Engineer: The target is a UPF0033 domain-containing protein from Actinomycetes.

Target sequence: MSGADESEVVDARGERCPLPVIRLARRVAERPHLRFVTVLATDPAAAHDVPAWCRMRGHRFVEARAEDGHTAYVVEVVRPSRPAAGP

Starting minibinder sequence: SPALDRALARLRRRLVRFLRGFVRDAGERRRVIEIFDRFIREYRPQWSDHLLVSLARTFVEVIEAKYRKQ

The two are predicted to dock like this:
Amino acid sequence: MSGADESEVVDARGERCPLPVIRLARRVAERPHLRFVTVLATDPAAAHDVPAWCRMRGHRFVEARAEDGHTAYVVEVVRPSRPAAGP
Amino acid sequence: SPALDRALARLRRRLVRFLRGFVRDAGERRRVIEIFDRFIREYRPQWSDHLLVSLARTFVEVIEAKYRKQ
Repeated sequence: MSGADESEVVDARGERCPLPVIRLARRVAERPHLRFVTVLATDPAAAHDVPAWCRMRGHRFVEARAEDGHTAYVVEVVRPSRPAAGP
Repeated sequence: SPALDRALARLRRRLVRFLRGFVRDAGERRRVIEIFDRFIREYRPQWSDHLLVSLARTFVEVIEAKYRKQ
């Protein structure tokens, strides 16, 4: 098992608000074991949109990293620890 | 399916009403609606109805959060 199964990158460069968050939300819904997602975005609205979505869903916004030509937004996926949320 | 069409239409109407109330620039309102319509058209054949509606709702919620604070 590798740590890569718990961490993924979503490339949303060139996409306008709110599409970077849509890609993030889709990946989180499709990957129940995912712990971290990094979203690559060029639309400056992502700086507000990603943290706002994290608050709405109870995830943790970890950081924004300025990279060459884009920003990488790191999110920690927080899952509810409810008994009905089994495998 | 008719249920999917109704759910998407309700979300689109919610988006349009919100934009009219919170976004003064008509060009920006039109651009957001165009992005929504293109998103739905592009992904409808690829996603289950449940996922498409869920992500369309997320679209509207993110837009609302962005502009409600202005």

Analyst: All structures and effects on binding described here are computed predictions, not laboratory measurements.

Engineer: Is the K69S mutant a stronger or weaker binder than the starting design?

Analyst: Stronger, by prediction. The binder's Lys69, on helix 3, has no steady contact with the target, while serine just grazes the target's His48. So faint a contact explains little, though removing a positive charge near the target's Arg55 may help. This mutant becomes the template, the design that receives the next mutation.

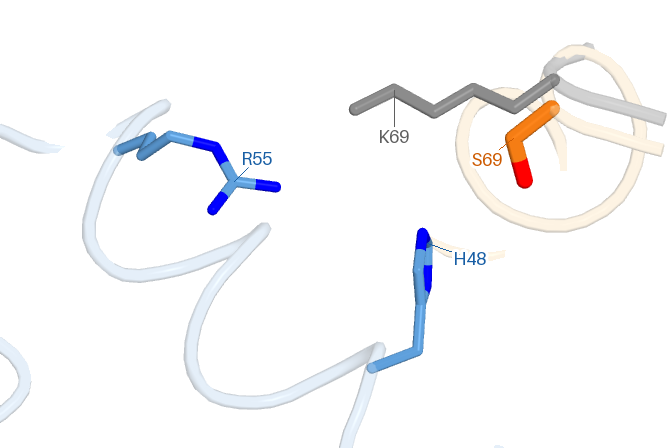
K69S near the target's His48 and Arg55, with the old side chain in gray, the new one in orange and target residues in blue. Here and below, any dashes link polar atoms that lie close in one sampled model; a bond that most other predictions lack is treated as absent in the text.

Engineer: Weaker or stronger: the binder with F59I?

Analyst: Far weaker than the template, in the prediction. Phe59 on the binder's helix 3 lies against the target's Pro18, Leu19 and Ile22. With isoleucine, the binder cannot be placed reliably, so its new contacts are unknown. Presumably a smaller, branched side chain cannot cover this hydrophobic patch as a flat ring does. Phe59 stays.

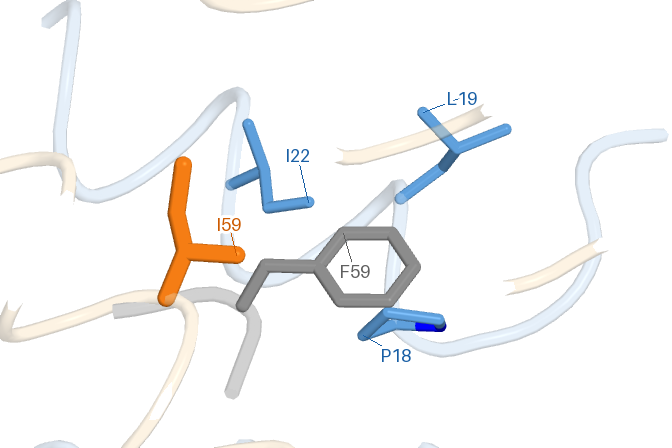
F59I beside the target's Pro18, Leu19 and Ile22.

Engineer: Would A65L hurt the binder's grip on the target?

Analyst: Yes, it is expected to weaken binding greatly. Ala65 on helix 3 only brushes the target's His48. Leucine rests against the target's Met56, as the binder's Glu61 now does too. These added contacts don't explain the drop, although the bulkier side chain may disturb how the helix sits. The template keeps alanine.

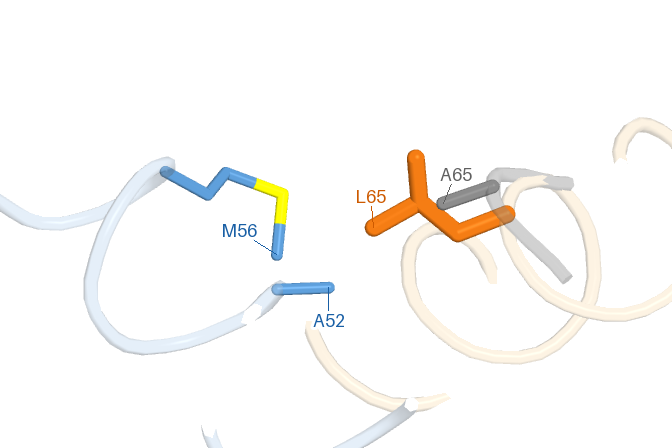
A65L with the target's Ala52 and Met56.

Engineer: Is I35L harmful or helpful?

Analyst: Very harmful to this template, the prediction suggests. Ile35 on helix 2 touches the target's Arg16 and Leu19. Leucine keeps only Leu19, and the binder's Phe59 loses its own contact with that residue. Moving the side chain's branch point may loosen the surrounding hydrophobic cluster. The mutation is dropped.

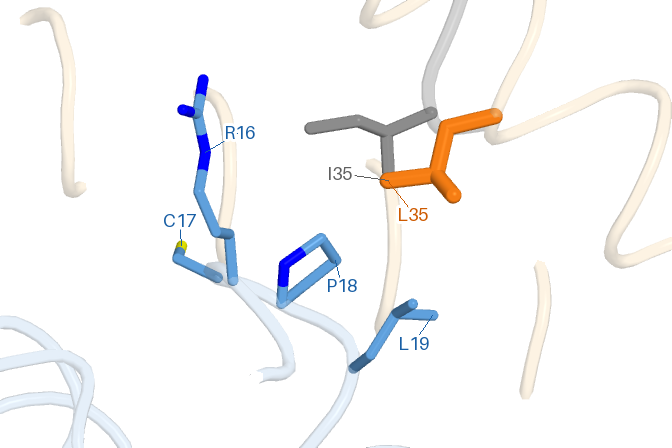
I35L alongside the target's Arg16, Cys17, Pro18 and Leu19.

Engineer: Real talk, is K66R bad news for binding?

Analyst: No, good news: predicted binding rises. Lys66 on helix 3 leans on the target's Cys17, whereas arginine lies against the target's Ala45 and His48 and forms a salt bridge with Asp49. The binder's Leu55 also gains the target's Ile22, and its Val62 trades the target's Val21 for Trp53. Arginine's longer reach and broad charged tip probably suit the aspartate better. K66R joins K69S in the template.

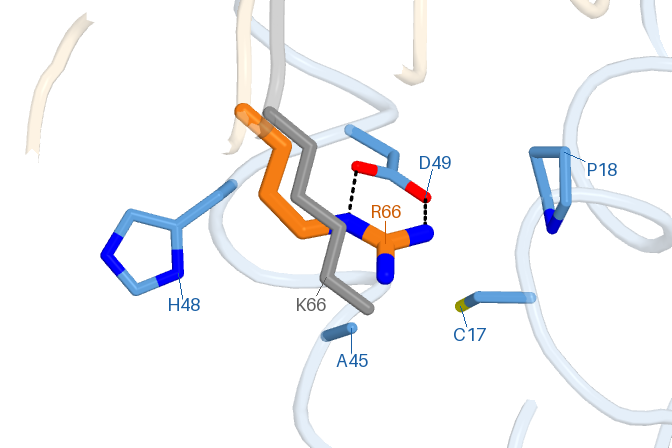
K66R among the target's Cys17, Pro18, Ala45, His48 and Asp49.

Engineer: Is the H50A mutant a stronger or weaker binder than the template?

Analyst: Neither, it is predicted to be about on par. Position 50 on helix 3 makes no lasting contact with the target as histidine or as alanine, so there is seemingly little to lose or gain. The template keeps His50.

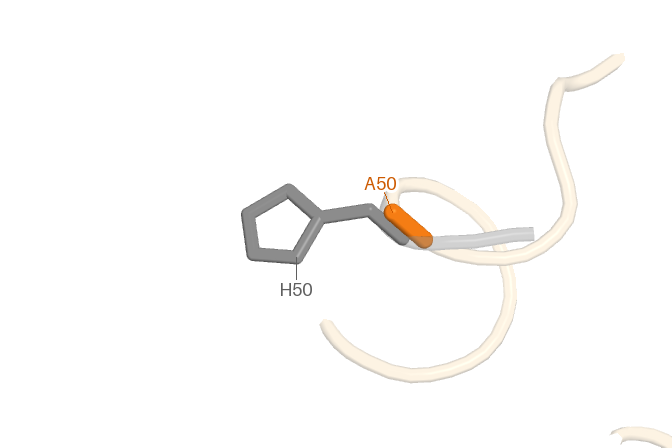
H50A on the binder, with no target residue close enough to be drawn.

Engineer: Weaker or stronger: the binder with I35L, now that the template carries Arg66?

Analyst: Neither, as modelled. Leucine again holds the target's Leu19 and gives up isoleucine's contact with the target's Arg16, but this time nothing is lost elsewhere. The two templates differ only by K66R, so the arginine may steady the interface enough to absorb the change. A mutation's cost can depend on its background. Ile35 stays.

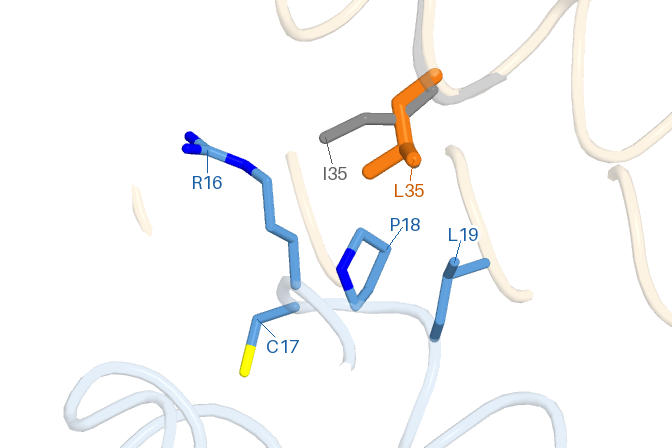
I35L in the Arg66 template, near the target's Arg16, Cys17, Pro18 and Leu19.

Engineer: Would F39R hurt the binder's grip?

Analyst: Yes, predicted binding falls sharply. Phe39 on helix 2 covers the target's Leu19 and Ile22. Arginine retains only Leu19, and the binder's Leu55 loses the target's Ala25. A charged group is probably a poor match for this oily surface, where it would shed water without finding a partner. Phe39 is retained.

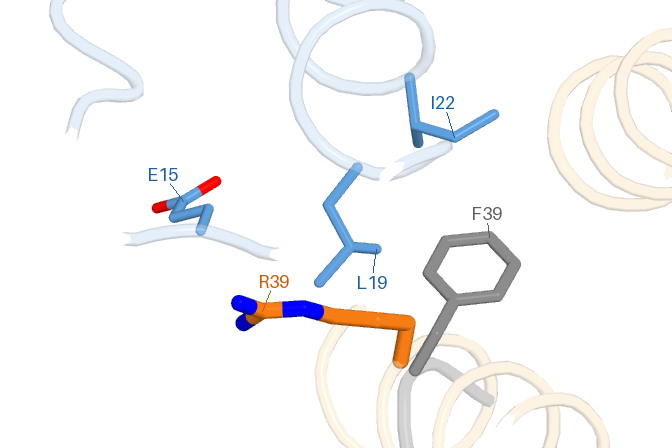
F39R with the target's Glu15, Leu19 and Ile22.

Engineer: Is L55M harmful or helpful?

Analyst: Neither, going by the prediction. At this helix 3 position, leucine and methionine both sit against the target's Ile22, Ala25 and Arg26. The binder's Leu51 also picks up the target's Arg26, without evident benefit. A flexible hydrophobic side chain of similar size appears to do the same job, and the template keeps leucine.

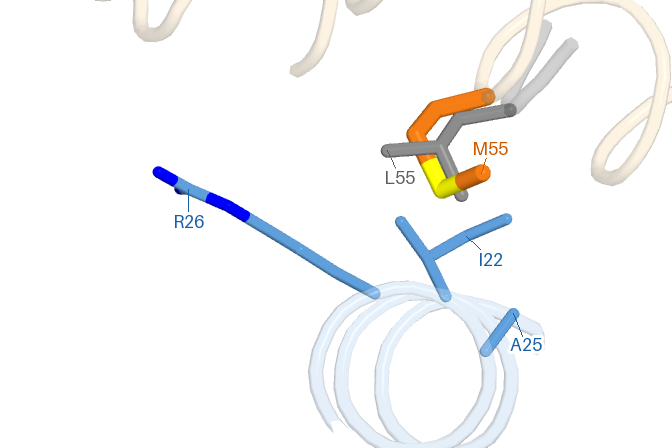
L55M beside the target's Ile22, Ala25 and Arg26.

Engineer: Is W47Y bad news for binding?

Analyst: No, the computed news is neutral. Trp47, in the loop between the binder's helices 2 and 3, rests on the target's Arg26. Tyrosine preserves that contact and adds a hydrogen bond to the same arginine. Such a bond may earn little because water can offer much the same. The mutation is not carried forward.

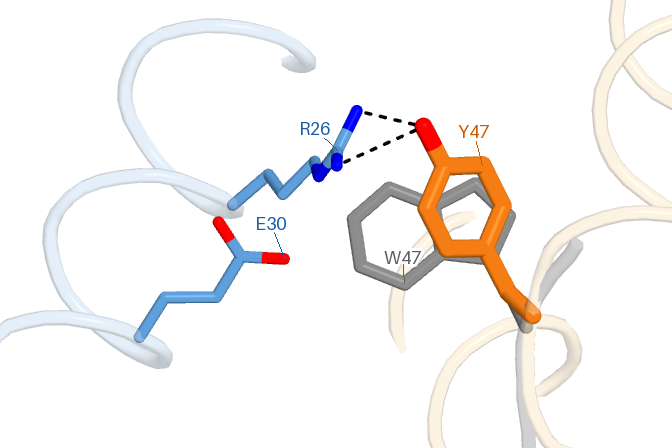
W47Y near the target's Arg26 and Glu30.

Engineer: Is the R66A mutant a stronger or weaker binder than the template?

Analyst: Much weaker, by prediction. The salt bridge to the target's Asp49 and the close fit against its Ala45 and His48 disappear, leaving alanine just within reach of its Cys17, His48 and Asp49. The binder's Phe39, Leu55 and Val62 also lose the target's Leu19, Ile22 and Trp53, respectively. Together with the lysine comparison, this suggests that Arg66 helps seat the whole binder. It stays.

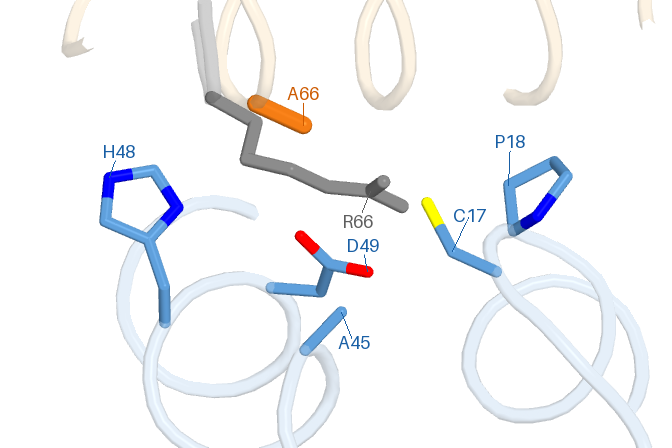
R66A among the target's Cys17, Pro18, Ala45, His48 and Asp49.

Engineer: Weaker or stronger: the binder with Y43F?

Analyst: Neither, in the prediction. Tyr43 on helix 2 only skims the target's Arg26, and phenylalanine, lacking the hydroxyl, has no consistent contact. That hydroxyl seems to contribute little here, and the template is unchanged.

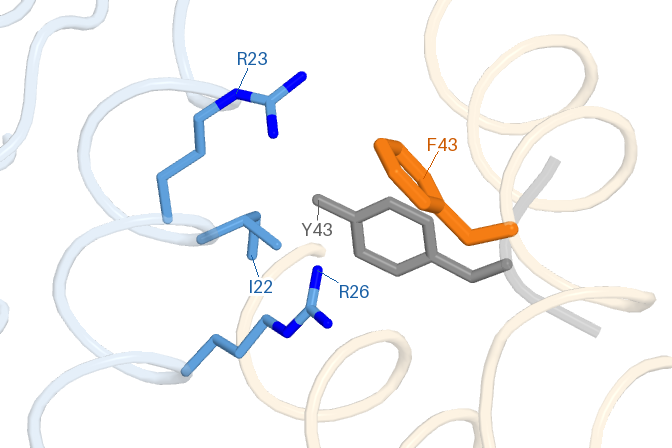
Y43F with the target's Ile22, Arg23 and Arg26.

Engineer: Would W47V hurt the binder's grip on the target?

Analyst: No, it is predicted to improve it. Valine maintains the loop's contact with the target's Arg26. Meanwhile the binder's Tyr43 settles against the target's Ile22 and Arg26, and the binder's Gln46 hydrogen bonds to that arginine. Since tyrosine at position 47 only matches tryptophan, removing the bulky ring may be what lets the end of helix 2 approach. W47V enters the template.

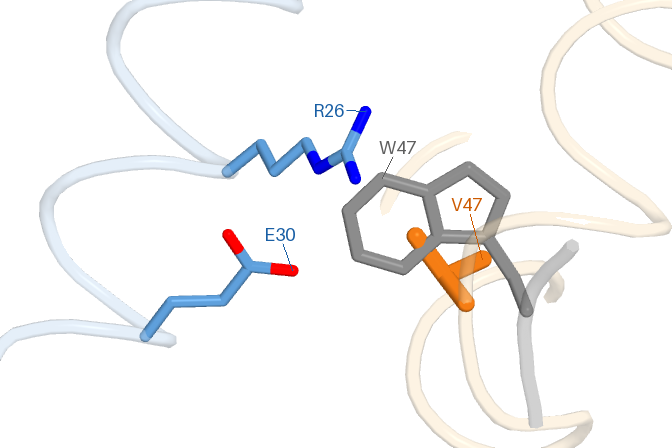
W47V near the target's Arg26 and Glu30.

Engineer: Is I63M harmful or helpful?

Analyst: Apparently neither, as computed. Ile63 on helix 3 touches the target's Pro18, and so does methionine. Either seems to supply the nonpolar surface that suits a proline ring, so the template keeps isoleucine.

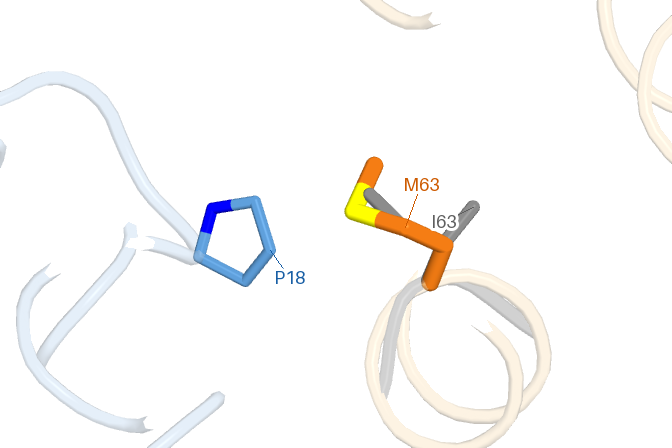
I63M beside the target's Pro18.

Engineer: Frankly, is F39L bad news for binding?

Analyst: No, it is predicted to be neutral. Like phenylalanine, leucine contacts the target's Leu19 and Ile22. The binder's Tyr43 leaves the target's Ile22 to touch and hydrogen bond with its Arg23, which also forms a salt bridge with the binder's Glu42, for no net gain. Set beside F39R, this suggests that position 39 needs hydrophobic character more than a ring. Phe39 stays.

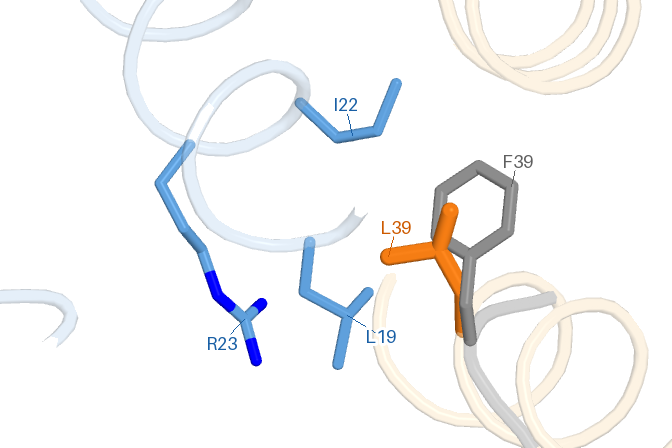
F39L with the target's Leu19, Ile22 and Arg23.

Engineer: Is the A65S mutant a stronger or weaker binder than the template?

Analyst: Neither, their modelled binding is about level. Alanine and serine both make only glancing contact with the target's His48, Ala52 and Met56, as might be expected of similarly small side chains. The binder's Ser69 loses the hydrogen bond it makes to the target's His48 in this template, at no clear cost. Ala65 remains.

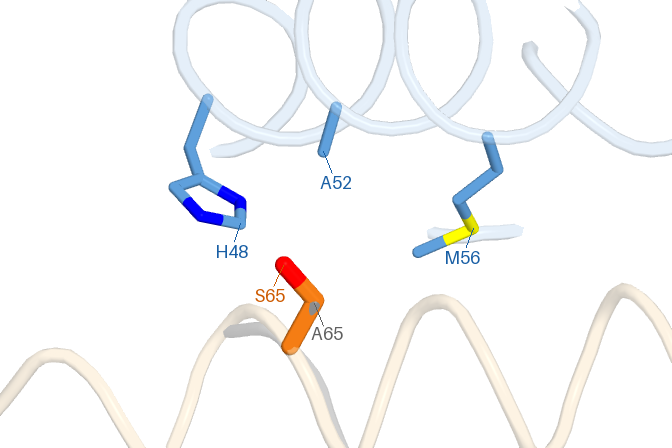
A65S near the target's His48, Ala52 and Met56.

Engineer: Weaker or stronger: the binder with F59Y?

Analyst: Neither, by prediction. Tyrosine lies against the target's Pro18 and Ile22, just as phenylalanine does in this template. Given the large loss with isoleucine on an earlier template, the aromatic ring is probably what matters, and an added hydroxyl is tolerated. The template keeps Phe59.

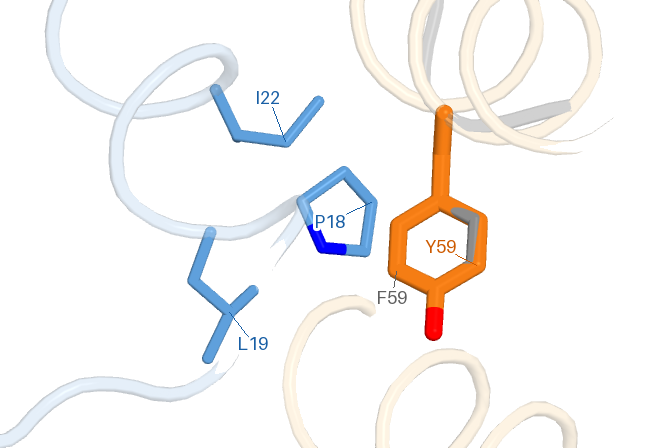
F59Y beside the target's Pro18, Leu19 and Ile22.

Engineer: Would Y43V hurt the binder's grip?

Analyst: No, binding is expected to hold steady. The binder's Tyr43 rests on the target's Ile22 and Arg26, while the shorter valine scarcely reaches Arg26. The ring's contacts therefore look dispensable, which cautions against crediting them alone for the gain from W47V. The template is unchanged.

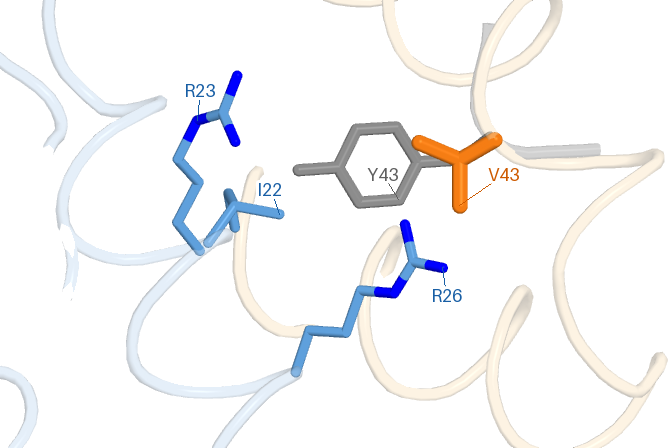
Y43V with the target's Ile22, Arg23 and Arg26.

Engineer: Is A65D harmful or helpful?

Analyst: Neither, the prediction suggests. Where alanine only brushes the target's His48, Ala52 and Met56, aspartate hydrogen bonds to His48, lies against Met56 and forms a salt bridge with the target's Arg55. The cost of stripping water from the charge may cancel those gains. Aspartate is close to leucine in size, so bulk alone cannot explain A65L, and polarity or the different template may matter. Ala65 stays.

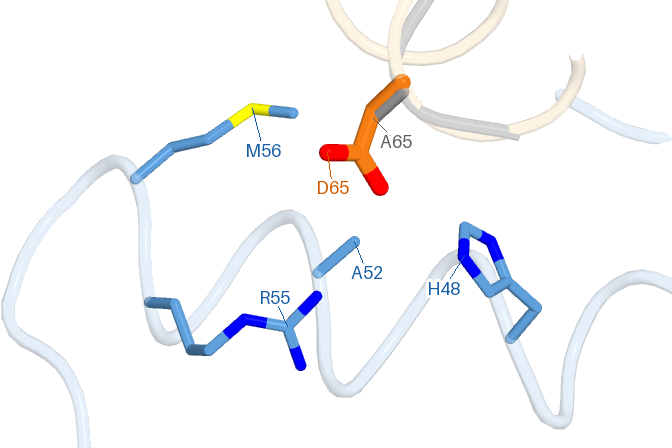
A65D among the target's His48, Ala52, Arg55 and Met56.

Engineer: Which design comes out best overall?

Analyst: The template carrying W47V, K66R and K69S, which is predicted to bind far better than the start and has a confidently modelled interface.

Final sequence: SPALDRALARLRRRLVRFLRGFVRDAGERRRVIEIFDRFIREYRPQVSDHLLVSLARTFVEVIEARYRSQ

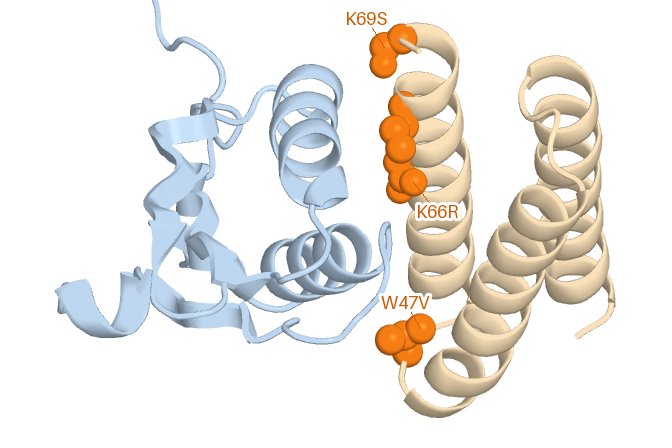
The whole final complex, with the target in pale blue, the binder in pale orange and the side chains changed by W47V, K66R and K69S as orange spheres.

Engineer: What does this target want from a binder?

Analyst: The predictions favor a hydrophobic face over the target's Pro18, Leu19 and Ile22. On the binder, that means an aromatic ring at 59, phenylalanine or leucine at 39, leucine or methionine at 55, and isoleucine or methionine at 63. Isoleucine is the safer choice at 35, since leucine is tolerated only in the template with Arg66. The binder's Thr58 and Glu61 engage the target's Arg57, and the binder's Val62 sits between the target's Pro18 and Trp53, but no mutant tests those positions.

Around that face, the predictions favor arginine at binder position 66 to pair with the target's Asp49, a compact valine over an aromatic ring at 47 beside the target's Arg26, and serine over lysine at 69. Position 65 accepts alanine, serine or aspartate, and positions 43 and 50 tolerate the replacements tried.

They argue against isoleucine at 59, arginine at 39, alanine at 66 and, at least alongside Lys66, leucine at 65. An extra hydrogen bond or salt bridge is no guarantee of a gain, since several mutants add one and leave predicted binding about where it is.